The target was a bacterial DUF503 domain-containing protein.

Target sequence: MTAVGLLTVDLQIPGSRSLKSKRKVVKSIVARLRQRFNVAVAEVDYLDKWQRCLIGVSAVSNDARHVDSQLRKALDSIEGMGLAVILDFEIEIL

Starting minibinder: SEEEEEEEEYFIELARKMLAIALALLQAGGGDEDDEEADFFAEMAVRLLIILRRFRRERKKLERRKKN

The predicted pose of the binder on its target:
């Protein structure tokens, strides 16, 4: 009955020249997503890279279509922020 | 196999519980405050789900090869 979904977004941050600079961008993205959606968000790969990160976003609901809709809206929000370039993404309902 | 599917279901449920805890903690913490406990559960849930997605995909690849 309860559905859980996972979005992973592979991001490039082309103007970033340090880990500190990258982490600022990532924190901004994470904060915006948490404010707009009821989702768990974490940076989960490329932690040592200045211009790359993998962000995981997860949602849970009684309705799988709601979960999918929320994750797609989160993806659109990331694109719309204009802070990073989306290299790839994947959404899966588990 | 049936056993692998049952293990996968167990870990998906664990990730679901971690996610529910993270979201509840964020709501209780006022929504915009530092919450290390909520961040911990969110990160653990997301990382576990990534691992499970990977294992599910590898299992499906092997099953297709056996049928071919």
């Amino acid at each position: 009955m309860t559905a859980v979904g996972l979005l992973t977004v592979d991001l490039q941050i082309p103007g970033s020249r340090s880990l500190k600079s990258k982490r600022k961008v990532v924190k901004s993205i994470v904060a915006r997503l948490r404010q707009r959606f009821n989702v768990a968000v974490a940076e989960v790969d490329y932690l040592d890279k200045w211009q790359r990160c993998l962000i995981g976003v997860s949602a849970v609901s009684n309705d799988a279509r709601h979960v999918d809709s929320q994750l797609r809206k989160a993806l659109d929000s990331i694109e719309g922020m204009g802070l990073a370039v989306i290299l790839d993404f994947e959404i899966e309902i588990l | 196999s049936e056993e692998e599917e049952e293990e996968e279901e167990y870990f998906i449920e664990l990730a679901r519980k971690m996610l529910a805890i993270a979201l509840a903690l964020l709501q209780a913490g006022g929504g915009d405050e530092d919450d290390e406990e909520a961040d911990f559960f969110a990160e653990m849930a997301v990382r576990l789900l990534i691992i499970l997605r990977r294992f599910r995909r590898e299992r499906k690849k092997l099953e297709r090869r056996k049928k071919n």

Every structure and binding outcome here was computed rather than measured.

## Candidate 1

We began with R16E/L49I, and computed binding went down. On the binder's first helix, Glu16 kept target Thr2 but traded Val60 for Val4. On the second, Ile49 held target Val4 and Leu6 but lost Leu94, which binder Leu52 picked up. Either the charge reversal or the altered branching could have been responsible.

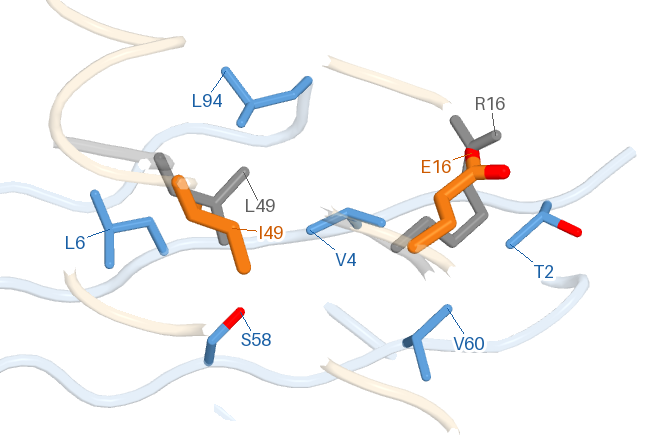
R16E/L49I near target Thr2, Val4, Leu6, Val60 and Leu94, with old side chains gray, new ones orange and target residues blue. Throughout, dashed lines are the polar contacts of just the one model drawn; the text counts only contacts that most of the models share.

## Candidate 2

L26Y/V46Y was predicted to destabilize the complex. Binder Leu26 had only grazed target Val39, whereas Tyr26 hydrogen-bonded to Arg34 and the Val41 backbone. Binder Tyr46 reached beyond target Gly56 to Leu6, Thr8 and Val44. However, binder Glu43, Arg47 and Ile50 all lost packing, suggesting that the rings gained their contacts at their neighbors' expense.

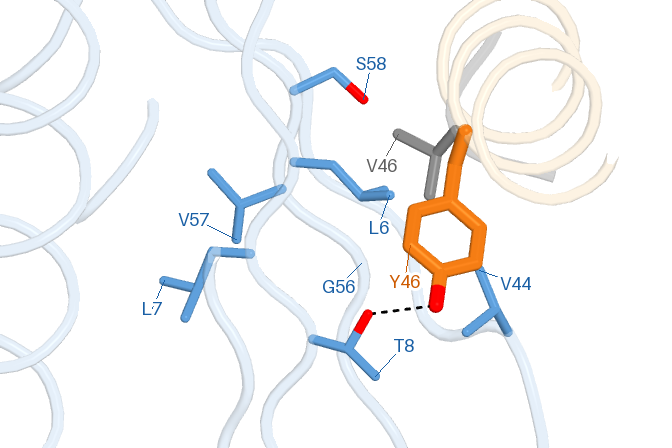
V46Y beside target Leu6, Thr8, Val44 and Gly56.

## Candidate 3

With G31K/V46I, computed binding went up, and this became the baseline. Where binder Val46 had rested against target Gly56, isoleucine also reached the strand residues Ala40, Val41 and Ala42, although binder Arg16 lost target Val60. Binder loop position 31 made no lasting contact before or after. A better hydrophobic fit at 46 seemed the likelier cause, though neither mutation was tested alone.

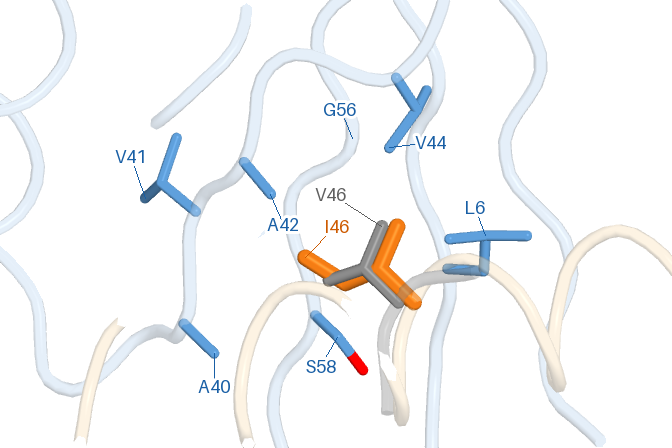
V46I among target Ala40, Val41, Ala42 and Gly56.

## Candidate 4

Next came I12T/A42F, expected to be a weaker binder. Both original side chains had only brushed the target. Now binder Thr12 met target Leu94, and binder Phe42 lay against target Arg34 and Ala40. But binder Leu19 and Leu23 both lost Ala40, so the ring may have crowded the first helix away.

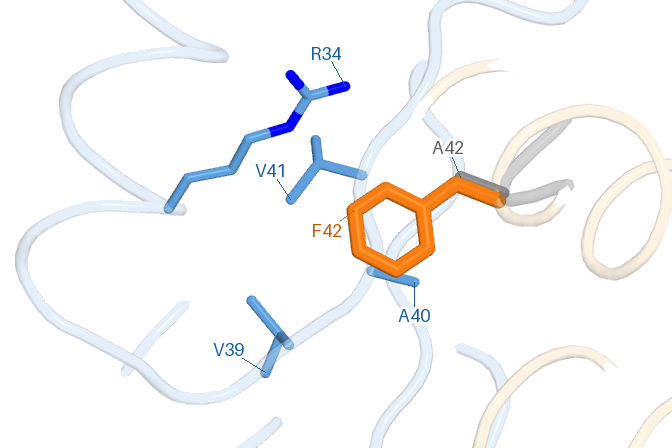
A42F next to target Arg34, Ala40 and Val41.

## Candidate 5

L19A/L23M left computed binding about the same, and the baseline stood. Binder Leu19 had covered target Ala40, Ser58, Ala59 and Val60, a patch that alanine hardly reached. Binder Met23 kept target Asn38 and Val39 while exchanging Ala40 for Val60, and binder Arg16 gained target Val4 and Val60. These neighbors perhaps compensated for the missing leucine.

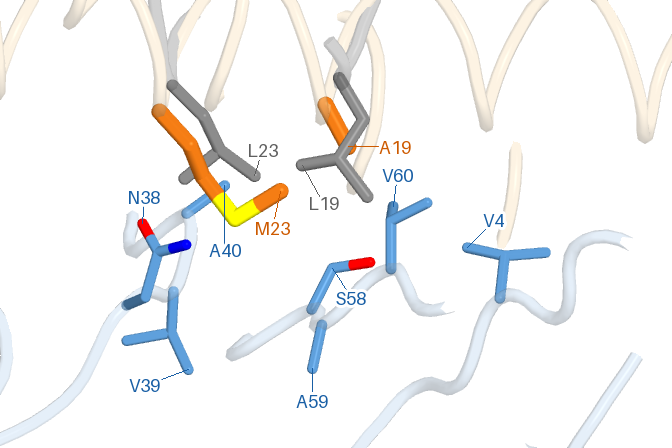
L19A/L23M with target Asn38, Val39, Ala40, Ser58 and Val60.

## Candidate 6

Computed binding fell with L23H/D32M. Binder Leu23 had nestled against target Asn38, Val39 and Ala40; the more polar histidine merely skimmed Asn38, and binder Leu19 lost part of its patch too. Binder loop position 32 had no stable contact either way, which pointed toward the histidine without proving it responsible.

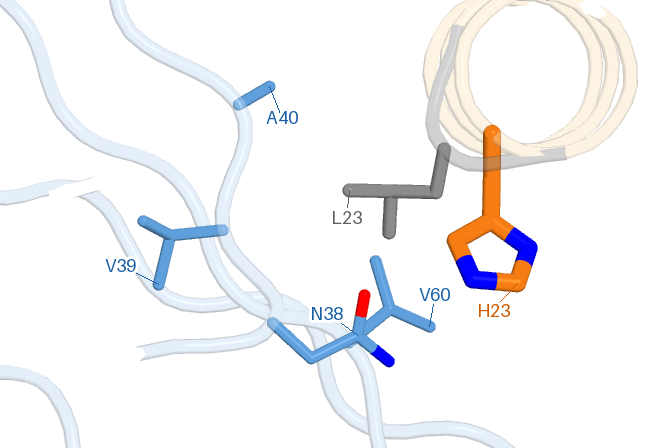
L23H facing target Asn38, Val39 and Ala40.

## Candidate 7

L19R/R47Q was predicted to leave stability essentially unchanged and was not kept. Binder Arg19 left the leucine's patch for target Val4 and hydrogen bonds to the Thr2 and Leu94 backbones, while binder Arg16 lost its hold on Thr2. Binder Gln47 preserved arginine's packing and backbone hydrogen bond with target Val44, so that contact apparently needed no positive charge.

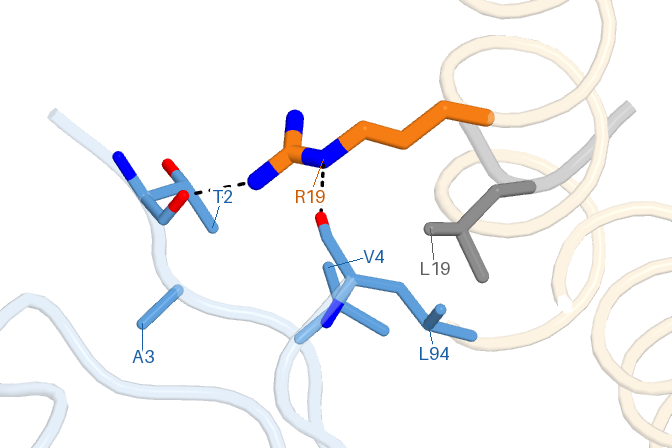
L19R near target Thr2, Val4 and Leu94, with the old binder laid onto the new pose.

## Candidate 8

I50V/R53Y was expected to be a much weaker binder. Binder Ile50 had spanned target Leu6, Thr8 and Val44, but the shorter valine retained only Leu6. Binder Tyr53 hydrogen-bonded to target Glu90, yet gave up arginine's salt bridge there, its hydrogen bond to Thr8 and its packing against Leu6. Binder Arg57 also lost its bridge to target Glu92. Losing packing and charge pairing together plausibly explained the large drop.

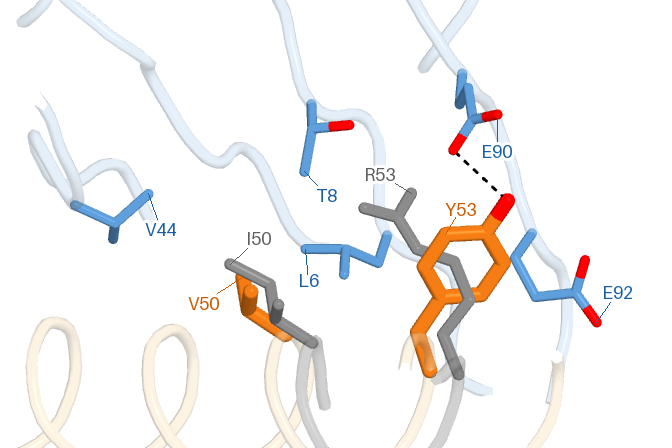
I50V/R53Y over target Leu6, Thr8, Val44, Glu90 and Glu92.

## Candidate 9

For L19M/R56E, the prediction was a destabilized complex. Binder Met19 kept target Ser58 and Val60 but let go of Ala40 and Ala59. Binder Arg56 had leaned on target Leu94; glutamate instead put a negative charge near Glu92. Repulsion and thinner packing could each have contributed.

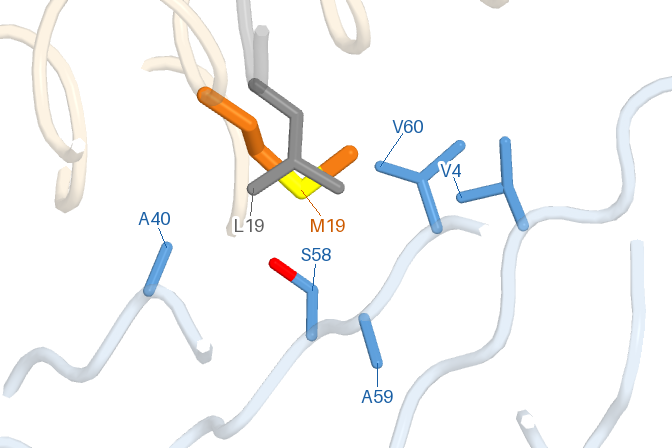
L19M beside target Ala40, Ser58, Ala59 and Val60.

## Candidate 10

R47A/L49F sent computed binding sharply down. Binder Ala47 could not replace arginine's hydrogen bond to the target Val44 backbone and scarcely reached that residue. Binder Phe49 kept target Leu6 and Leu94 but lost Val4, and the first helix's contacts shifted. The pair may have removed an anchor while adding awkward bulk.

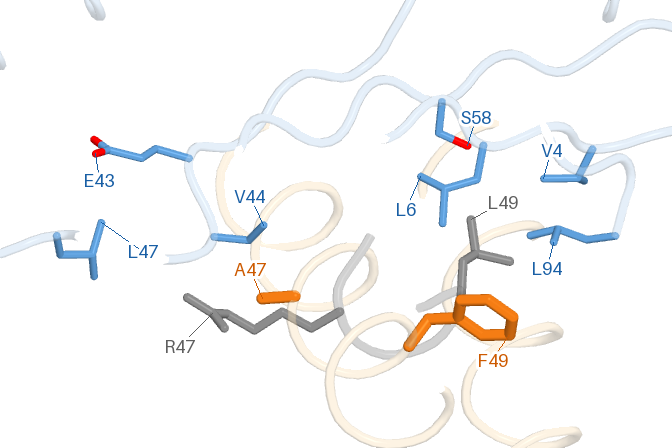
R47A/L49F with target Val4, Leu6, Val44 and Leu94.

## Candidate 11

L19Y/R56E was predicted to destabilize the complex greatly. Binder Tyr19 traded leucine's patch for target Val4 and a hydrogen bond to Ser58. Binder Glu56 lost target Leu94, and binder Arg16 lost target Thr2. Because candidate 9 differed only at position 19, tyrosine appeared less suitable there than methionine, perhaps because a rigid ring was harder to accommodate.

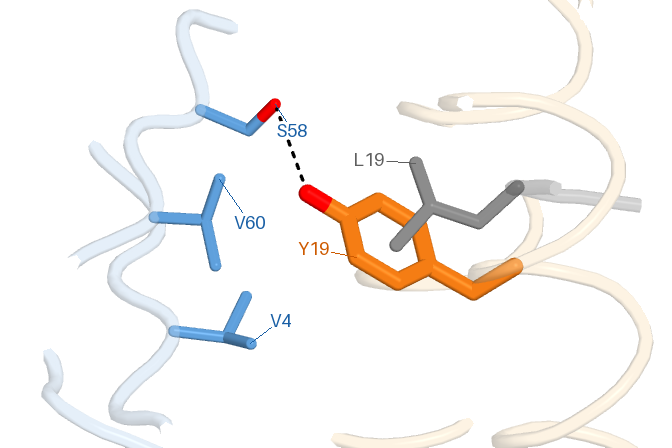
L19Y near target Val4, Ser58 and Val60, with the old binder superimposed on the new pose.

## Candidate 12

A42I/R57K lowered computed binding. Binder Ile42 pressed against target Ala40 and Val41, which alanine had only brushed, but binder Leu19 lost target Ala40 and Ala59. That echoed candidate 4 and again suggested crowding. Meanwhile, binder Lys57 paired only with target Glu90, whereas arginine's broader charged group had also engaged Glu92.

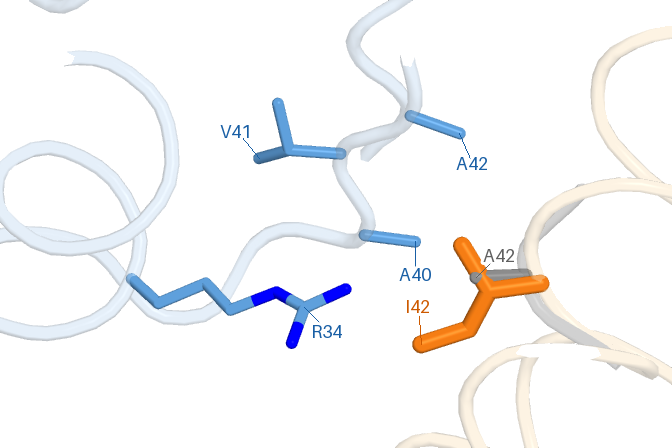
A42I against target Arg34, Ala40, Val41 and Ala42.

## Candidate 13

L19V/A22Y was predicted to stabilize the complex, and both mutations joined G31K/V46I in the baseline. The smaller binder Val19 retained target Ser58 and Val60. Binder Ala22 had made no lasting contact, but tyrosine reached target Ala40, which binder positions 19 and 23 gave up. Trimming one side chain may have made room for the other, though their effects were not separated.

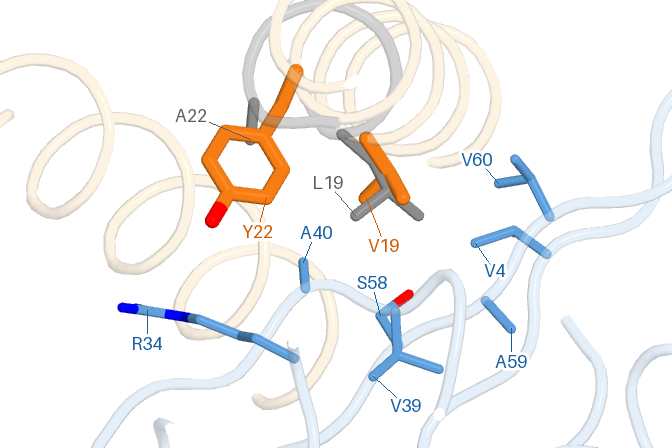
L19V/A22Y beside target Ala40, Ser58 and Val60.

## Candidate 14

With A20Y/I46Y, computed binding dropped steeply. Binder Tyr20 gained a fuller contact with target Val60 than alanine had. Binder Tyr46, however, abandoned target Ala40, Val41, Ala42 and Gly56 for Thr8 and Val44, while binder Val19 lost target Ser58. As in candidate 2, a ring at 46 seemed too large to fit without disturbing other contacts.

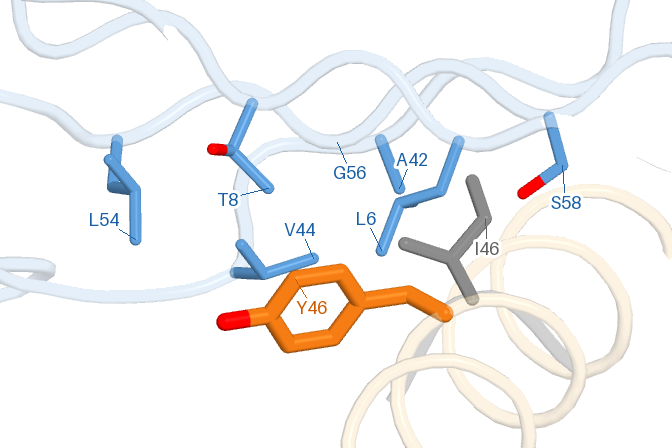
I46Y among target Thr8, Ala42, Val44 and Gly56.

## Candidate 15

A weaker binder was expected from L49M/R53V. Binder Met49 preserved leucine's contacts with target Val4, Leu6 and Leu94 and added Gly5. Binder Val53 touched target Leu6, Glu92 and Leu94, but could supply neither arginine's hydrogen bond to Thr8 nor its salt bridge to Glu90. Those polar losses offered the likelier explanation.

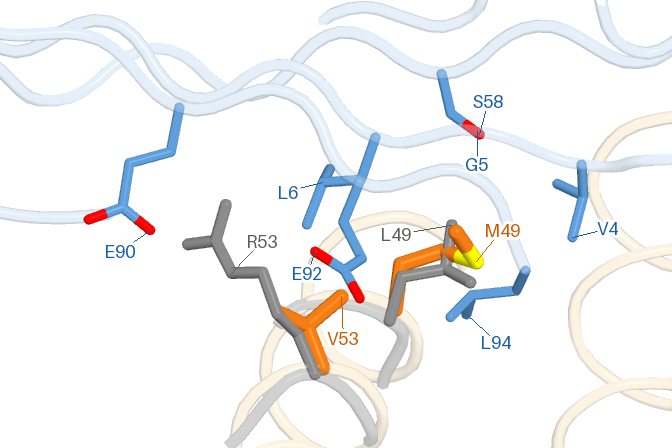
L49M/R53V over target Val4, Gly5, Leu6, Glu90, Glu92 and Leu94.

## Candidate 16

L23R/E33D was predicted to destabilize the complex severely. Binder Arg23 lost leucine's contact with target Val39 but hydrogen-bonded to Asn38 and the Val60 backbone. Binder loop position 33 had no persistent contact before or after. The contacts did not explain so large a drop, although partly burying a charge might have been costly.

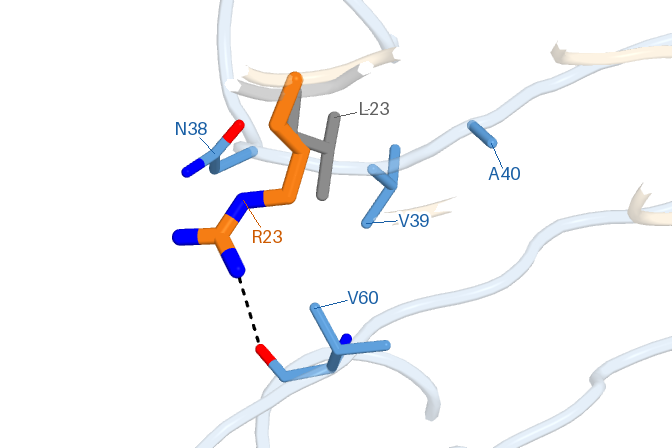
L23R facing target Asn38, Val39 and Val60.

## Candidate 17

Computed binding went far down with L23K/I46K. Binder Leu23 had covered target Asn38 and Val39, and binder Ile46 had filled the site around target Ala42 and Gly56. The new complex could not be modelled reliably, so its contacts were unknown. Lysine's charge was presumably a poor match for these largely nonpolar surfaces.

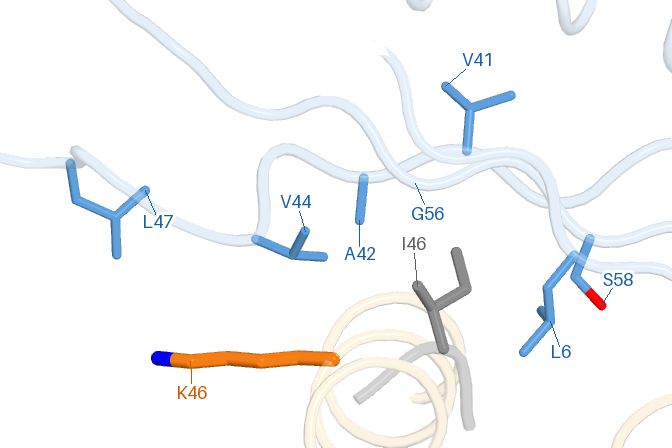
I46K with target Val41, Ala42, Val44 and Gly56.

## The resulting design

Candidate 13 was the best overall. It carried L19V/A22Y/G31K/V46I and was expected to be a much stronger binder than the starting design, with a confidently predicted interface.

Final sequence: SEEEEEEEEYFIELARKMVAIYLALLQAGGKDEDDEEADFFAEMAIRLLIILRRFRRERKKLERRKKN

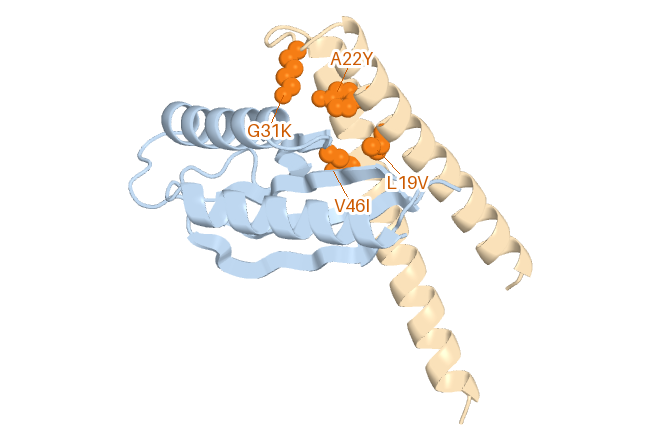
The whole final complex, with the target pale blue, the binder pale orange and the side chains changed by L19V/A22Y/G31K/V46I as orange spheres.

The predictions favored medium-sized hydrophobic side chains along the binder's second helix, laid across the target's strands: Ile46 on target Ala40 through Ala42 and Gly56, Leu49 on target Val4, Leu6 and Leu94, and Ile50 on target Leu6, Thr8 and Val44. Polar contacts framed this core. Binder Arg53, Arg56 and Arg57 paired with the acidic patch of target Glu90 and Glu92, binder Asp39 paired with target Arg34, and arginine or glutamine at binder position 47 hydrogen-bonded to the target Val44 backbone.

On the first helix, they favored a compact Val19 on target Ser58 and Val60 together with Tyr22 on target Ala40, plus a nonpolar residue at 23 against the target's Asn38 and Val39 loop. Binder Ile12 and Arg16 covered target Leu94 and Thr2, respectively.

Since mutations came in pairs, individual blame remained tentative. Still, the predictions favored avoiding bulk at binder position 42, tyrosine at 19 or 46, lysine at 46, histidine or a positive charge at 23, glutamate at 56, and the loss of arginine at 53.